# Side-chain swaps in a nanobody against a NifU-like protein

The target is a NifU-like protein from Bacillota: MENIDIIQQIKDTLDKIRPFIVRDGGDIEFSRFDEKSGIVYIKFLGACVGCGMIDDTLSLGISTILQEEVPGVTKVEIDPDSIPPAINDFNFEDLN

The starting nanobody, numbered sequentially like the target, is: QVQLQESGGGSVQAGGSLKLSCAASGRTSSRLVMGWFRQAPGQDREFVATINWYGQTRYADSVKGRFTISRDNAKNTGYLQMNSLKPEDTAVYYCAALQIEPYDDYEMEYYWGQGTQVTVSS

Predicted starting complex, target first:
């Protein structure tokens, strides 16, 4: 069963977060919502992909915001089908 | 702006314990995600643990069951209890914080400490 109101609330919340991600040359987008478990799957795109040091702290922050803003969300995960192979680690020098 | 001050690093024998602290000061908000990262010589900086303002945590697989992240919101301080230390835990440990401001758009900013050395000898 598809819950269009919850999905739109998720997308609206992600849109408020997106400017921070785009500032660093990446992007974030909704992938899917598992209604049974309450898990939202998101994709990180661009320069932030494969940047493990930032992704876990950032994804917990995003998960926390989504749980506060959207009733029914219990957890946020990165969509495993959207994780590209690591090609290089050029972004680690931009952490300062 | 937020300043992070780390303490608690040092040298210990394998099997030992250390507790790191990270005090956040300045213009902090209640929506501060705190975390620890580490970098060993010749390796990329890697995630260790993170904790949100509700106390929910995530850990790297390599430290699960040995390290515990916690925080004291009244003091704006995060902690990393490191037990059963191994030589491969030797690294510079960095405190990190993601501050989130809940206005029209979420304004988010990362802050980093200067790092503290942890050395585990066999």

All structures and binding outcomes here are computational predictions, and none has been measured.

## 1. Y106→F

In silico, the Y106→F variant's affinity is on par with the starting design, our first incumbent. In CDR3, Y106 packs against target K16, I65 and E69, hydrogen-bonding to E69 and the K16 backbone. Phenylalanine loses both bonds but keeps the packing and adds target I17, suggesting that the hydroxyl is dispensable. The incumbent stays.

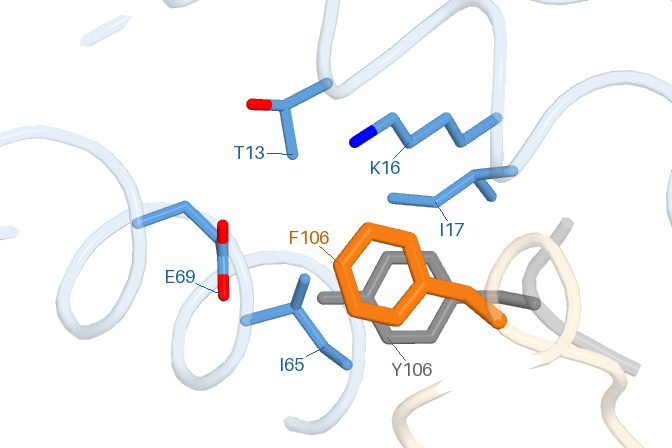
Y106→F near target K16, I17, I65 and E69, with the old side chain gray, the new one orange and target residues blue. In every panel, a dashed line is a polar contact in that particular model; the text follows the consensus of the predictions, so the two can differ.

## 2. V33→Y and W53→N

On a computed first look, V33→Y with W53→N seems to hurt binding badly. CDR1's V33 rests on target T57, while CDR2's W53 packs against target T64 and E68 and hydrogen-bonds to E68. The variant has no reliable pose. Crowding at 33 or lost ring surface at 53 could be responsible.

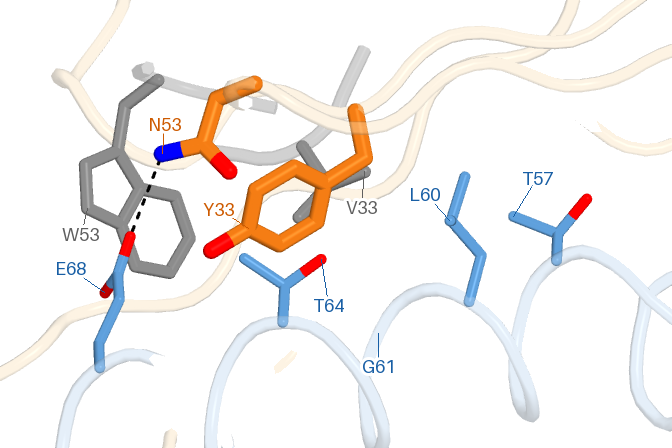
V33→Y and W53→N with target T57, T64 and E68.

## 3. Y54→H and D105→E

Y54→H with D105→E leaves predicted binding essentially unchanged. In CDR2, histidine keeps the tyrosine's hydrogen bond to target E68 but loses its packing on T64 and E68. CDR3 position 105 only grazes target K16 with either acid. The binder's M108 gains a backbone hydrogen bond to target R23, but neither swap is kept.

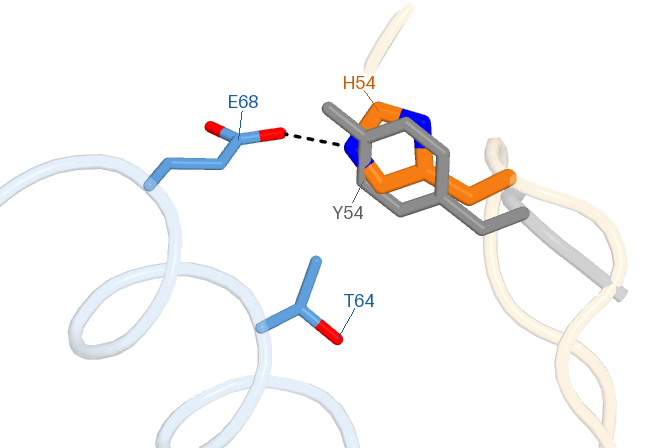
Y54→H beside target T64 and E68.

## 4. D104→E and M108→E

Modelled together, D104→E and M108→E hurt binding severely, leaving no dependable pose. Both lie in CDR3, where D104 merely brushes target K16 and M108 packs against the helical target residues I17 and F20. Burying a charge against those nonpolar groups is the likelier problem, though the pairing prevents proof.

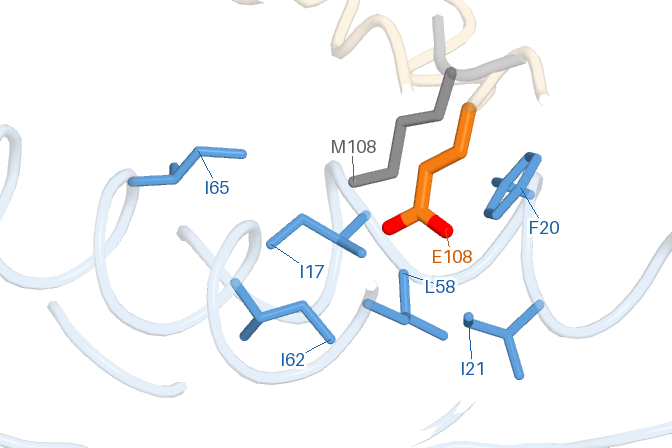
M108→E laid onto the earlier design's pose, near target I17, F20 and L58.

## 5. Y106→H and M108→I

In silico, affinity with Y106→H and M108→I falls far below the incumbent's, and no convincing pose emerges. Both original residues cover the target helix carrying K16, I17 and F20. Histidine is smaller and more polar than tyrosine, and branched isoleucine lacks methionine's flexible reach, so either could spoil the fit.

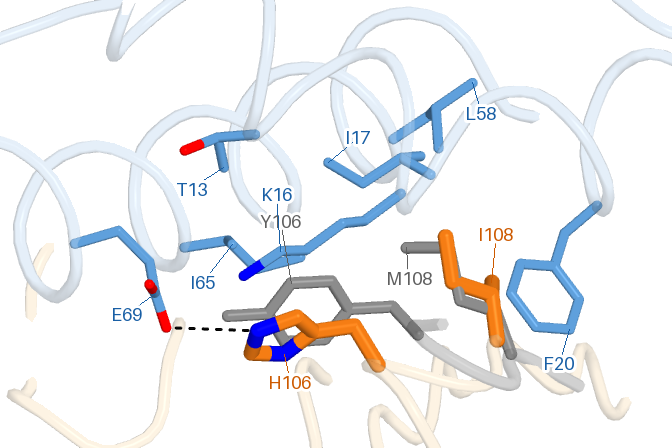
Y106→H and M108→I among target K16, I17, F20 and I65.

## 6. Y110→K

Y110→K looks binding-neutral in the prediction. CDR3's Y110 packs against target F20 and T57 and hydrogen-bonds to the L58 backbone. Lysine gives these up for a salt bridge with D55, in a target loop. The exchange appears roughly even, and the incumbent stands.

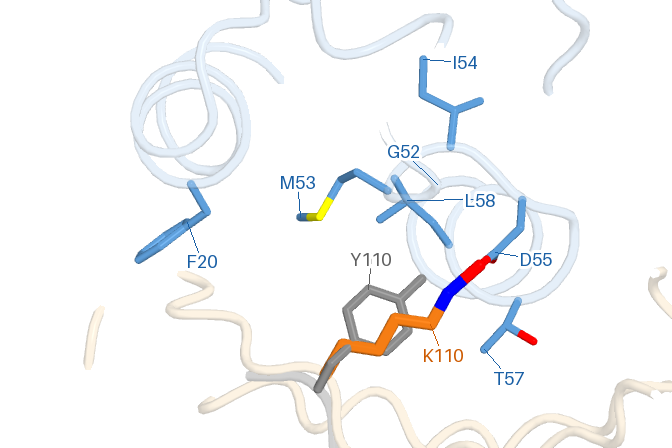
Y110→K with target F20, D55, T57 and L58.

## 7. Y54→K and M108→F

Y54→K with M108→F makes no real difference to computed binding. K54 still lies against target T64 and E68 but loses the hydrogen bond. F108 keeps target I17 and F20 and also reaches L58, I62 and I65, so this hydrophobic patch seems to have room for a ring. A gain there could mask a loss at 54; neither swap is kept.

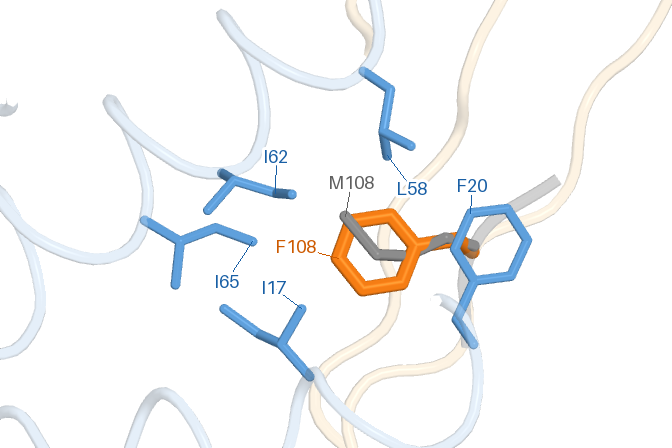
M108→F among target I17, F20, L58, I62 and I65.

## 8. I100→L and M108→Y

When I100→L and M108→Y are modelled, binding suffers greatly and no trustworthy pose remains. CDR3's I100 sits against target G61 and I65, where glycine's missing side chain allows a close approach. Leucine's different branching may fit poorly there. Alternatively, since phenylalanine was accommodated at 108, tyrosine's extra hydroxyl may be unwelcome in the nonpolar patch.

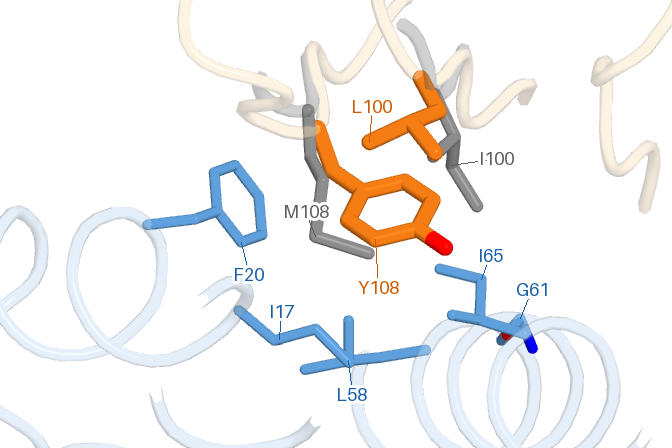
I100→L and M108→Y laid onto the earlier design's pose, near target I17, F20, G61 and I65.

## 9. P102→I

In silico, P102→I improves affinity over the incumbent. This CDR3 proline has no steady target contact, and isoleucine only skims target E69. Elsewhere, the binder's W53 gains packing on target I65, while Y106 loses its backbone bond to K16. Direct contacts explain little; removing proline's constraint may let the loop settle differently. This variant becomes the incumbent.

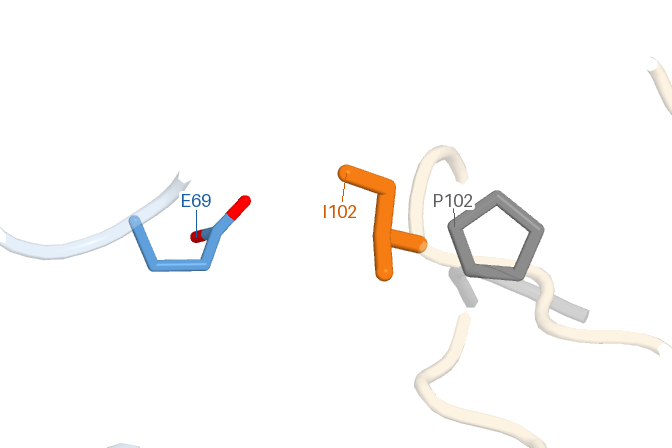
P102→I near target E69.

## 10. R58→N

The computed verdict on R58→N is that it seems binding-neutral. In the current incumbent, CDR2's R58 packs on target D56 and L60, forms a salt bridge with D56 and hydrogen-bonds to S59. Asparagine makes just a hydrogen bond to D56. Contacts shift elsewhere, including a new salt bridge from binder R31 to target E69, and may compensate. R58 stays.

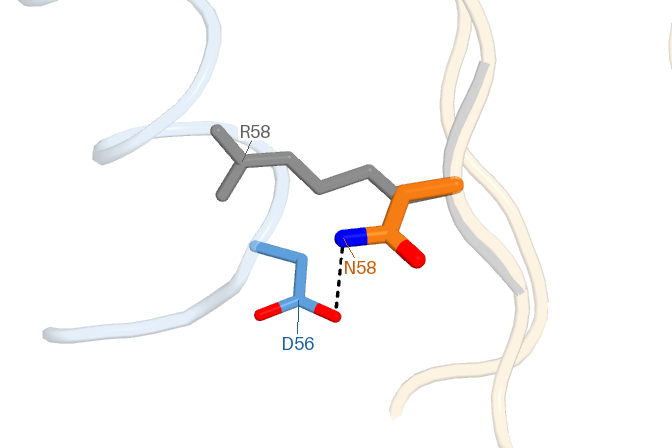
R58→N beside target D56, with the old binder laid onto the new pose.

## 11. Y54→S and I100→D

Y54→S with I100→D makes predicted binding much weaker, with no credible pose. Serine removes the ring lying on target T64 and E68, while aspartate brings charge to the nonpolar surface at G61 and I65. Position 54 has tolerated other changes, which points toward 100 without isolating it.

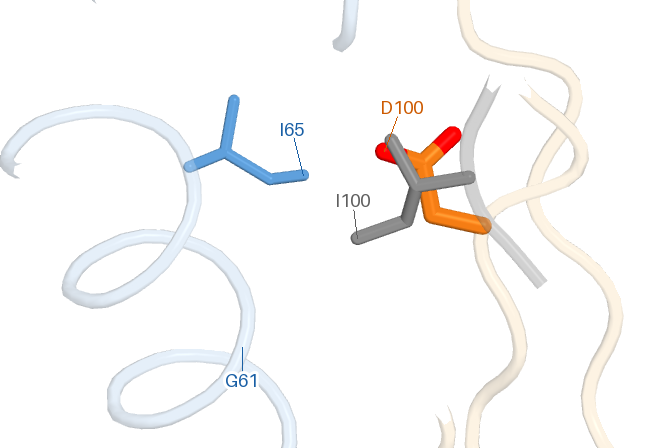
I100→D with target G61 and I65.

## 12. E109→D and Y110→K

Evaluated computationally, E109→D with Y110→K helps binding. In CDR3, the shorter D109 barely reaches target R23, with which E109 formed a salt bridge. K110 trades the tyrosine's contacts with target D55, T57 and L58 for a salt bridge to D55. Y110→K alone was neutral in the starting design, so the gain may depend on D109 or on the I102 background; the contacts do not settle it. Both swaps join the incumbent.

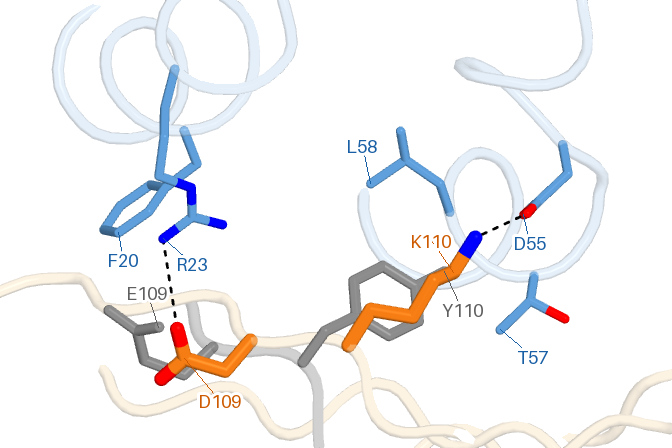
E109→D and Y110→K with target F20, R23 and D55.

## 13. N52→D and Y54→F

In silico, affinity declines with N52→D and Y54→F. In CDR2, D52 preserves the asparagine's packing on target L60 and hydrogen bond to T64, and adds packing on T64. F54 keeps its packing but cannot hydrogen-bond to target E68, and binder W53 loses target I65. The missing bond was tolerable with K54, so it may matter more that D52 brings negative charge toward an acidic helix.

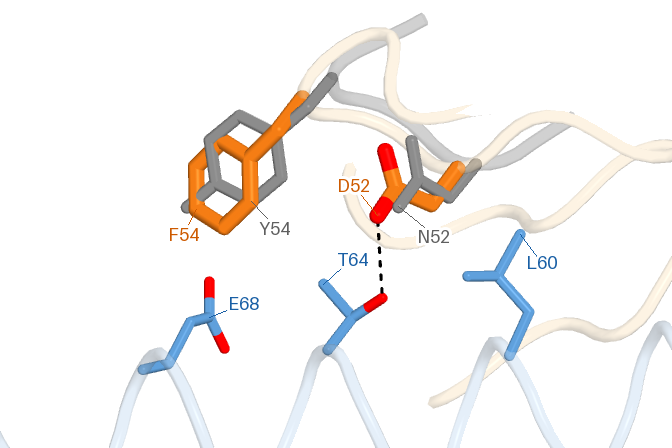
N52→D and Y54→F against target L60, T64 and E68.

## 14. N52→R and Y54→F

N52→R with Y54→F seems to damage modelled binding heavily, and no pose can be trusted. Only position 52 differs from the previous variant, so arginine accounts for the further drop. The space beside target L60 and T64 probably suits a compact side chain. The incumbent keeps N52 and Y54.

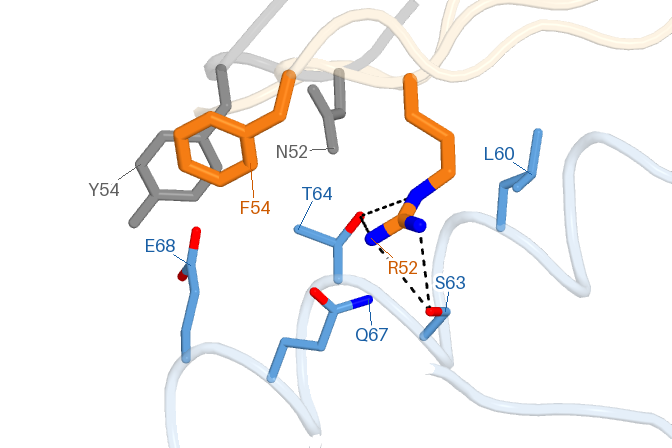
N52→R and Y54→F near target L60, T64, Q67 and E68.

## 15. W53→N and Y106→H

W53→N with Y106→H makes predicted binding weaker, and the pose shifts. N53 exchanges tryptophan's contacts with target T64, I65 and E68 for a hydrogen bond to T64. H106 leaves target K16, I17 and I65 for F20, and binder Y54 loses its bond to E68. The larger rings plausibly help seat the nanobody, though their contributions cannot be separated.

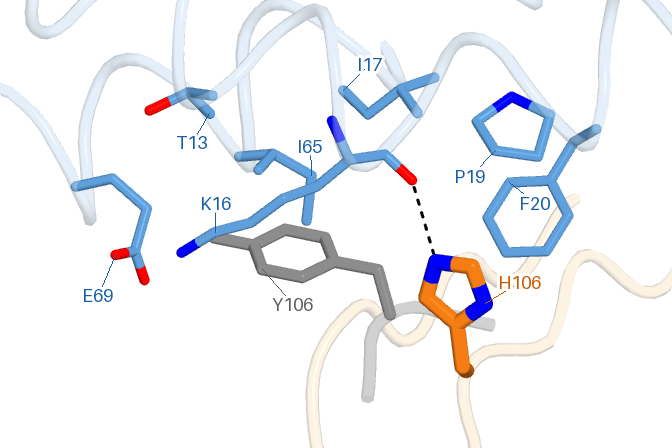
Y106→H with target K16, I17, F20 and I65.

## 16. Y103→G and M108→L

In the model, Y103→G with M108→L neither helps nor hurts binding. CDR3 position 103 makes no lasting target contact with either residue. L108 keeps target F20 but loses I17 and the backbone bond to R23. Leucine appears adequate here, but the incumbent is retained.

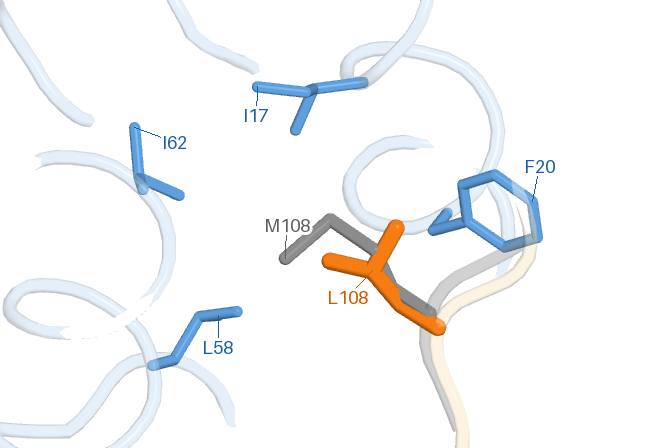
M108→L near target I17, F20, L58 and I62.

## 17. Y54→I and R58→E

In silico, affinity with Y54→I and R58→E drops far below the incumbent's. I54 retains target T64 but loses E68 entirely. E58 loses the hydrogen bond to target S59 and hardly touches L60. Since neutral asparagine was tolerated at 58, repulsion from nearby target D56 is a plausible cause, alongside the loss at 54.

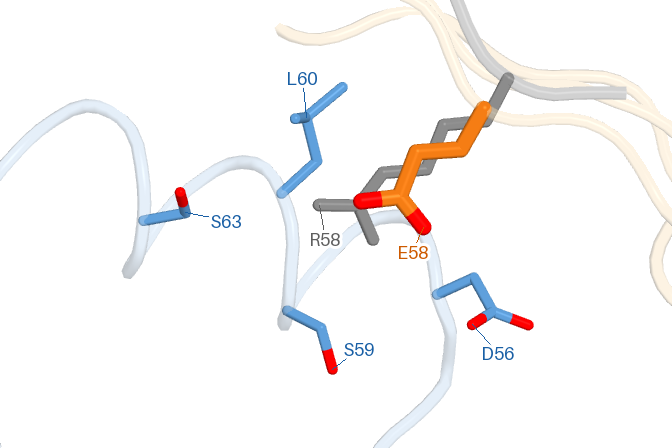
R58→E with target D56, S59 and L60.

## 18. D104→P and Y106→W

D104→P with Y106→W seems to help binding in the prediction. Position 104 has no steady target contact before or after. W106 keeps the tyrosine's packing on target K16, I17 and I65 and extends to F20 and E69. The broader ring may bridge the helical surfaces better, while proline may stiffen CDR3; neither is tested alone. Both are carried forward.

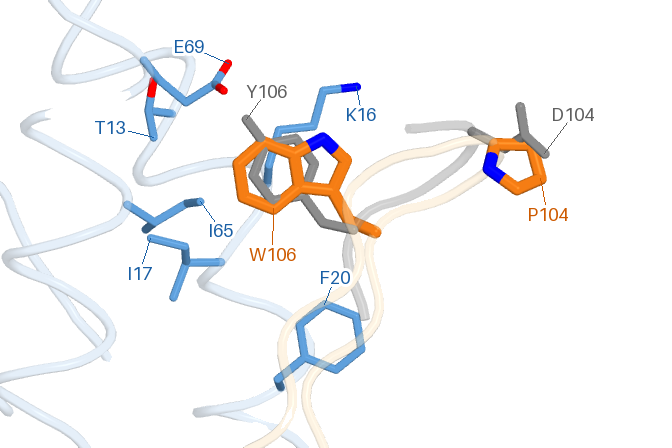
D104→P and Y106→W with target K16, I17, F20, I65 and E69.

## The resulting design

The best design overall carries P102→I, D104→P, Y106→W, E109→D and Y110→K: QVQLQESGGGSVQAGGSLKLSCAASGRTSSRLVMGWFRQAPGQDREFVATINWYGQTRYADSVKGRFTISRDNAKNTGYLQMNSLKPEDTAVYYCAALQIEIYPDWEMDKYWGQGTQVTVSS

Its predicted binding is far better than the starting design's, with moderate confidence in the interface. In this model, binder I102 packs on target I65 and D109 forms a salt bridge with target R23.

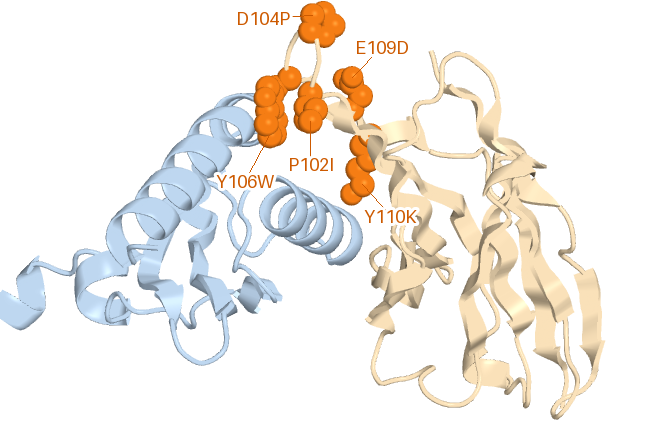
The whole final complex, with the target pale blue, the binder pale orange and side chains that differ from the start as orange spheres.

## What this target wants

The predictions favor nonpolar CDR3 side chains over the target's helical patch of I17, F20, L58, G61 and I65. That means a large aromatic at binder position 106, methionine, leucine or phenylalanine at 108, isoleucine at 100 and 102, and L98 against target L58.

Along target L60, T64 and E68, they favor compact, neutral N52 and tryptophan at 53, with tyrosine at the more forgiving position 54. Binder V33, F37, F47 and T50 cover target D55 to T57. Complementary charges complete the modelled interface: binder R31 with target E68, D109 with R23, and K110 with D55.

The predictions disfavor arginine at 52. With less certainty, because the swaps came in pairs, they also argue against acids at 52, 58, 100 and 108, tyrosine at 33 or 108, isoleucine at 108, leucine at 100, and smaller polar replacements for the rings at 53 and 106.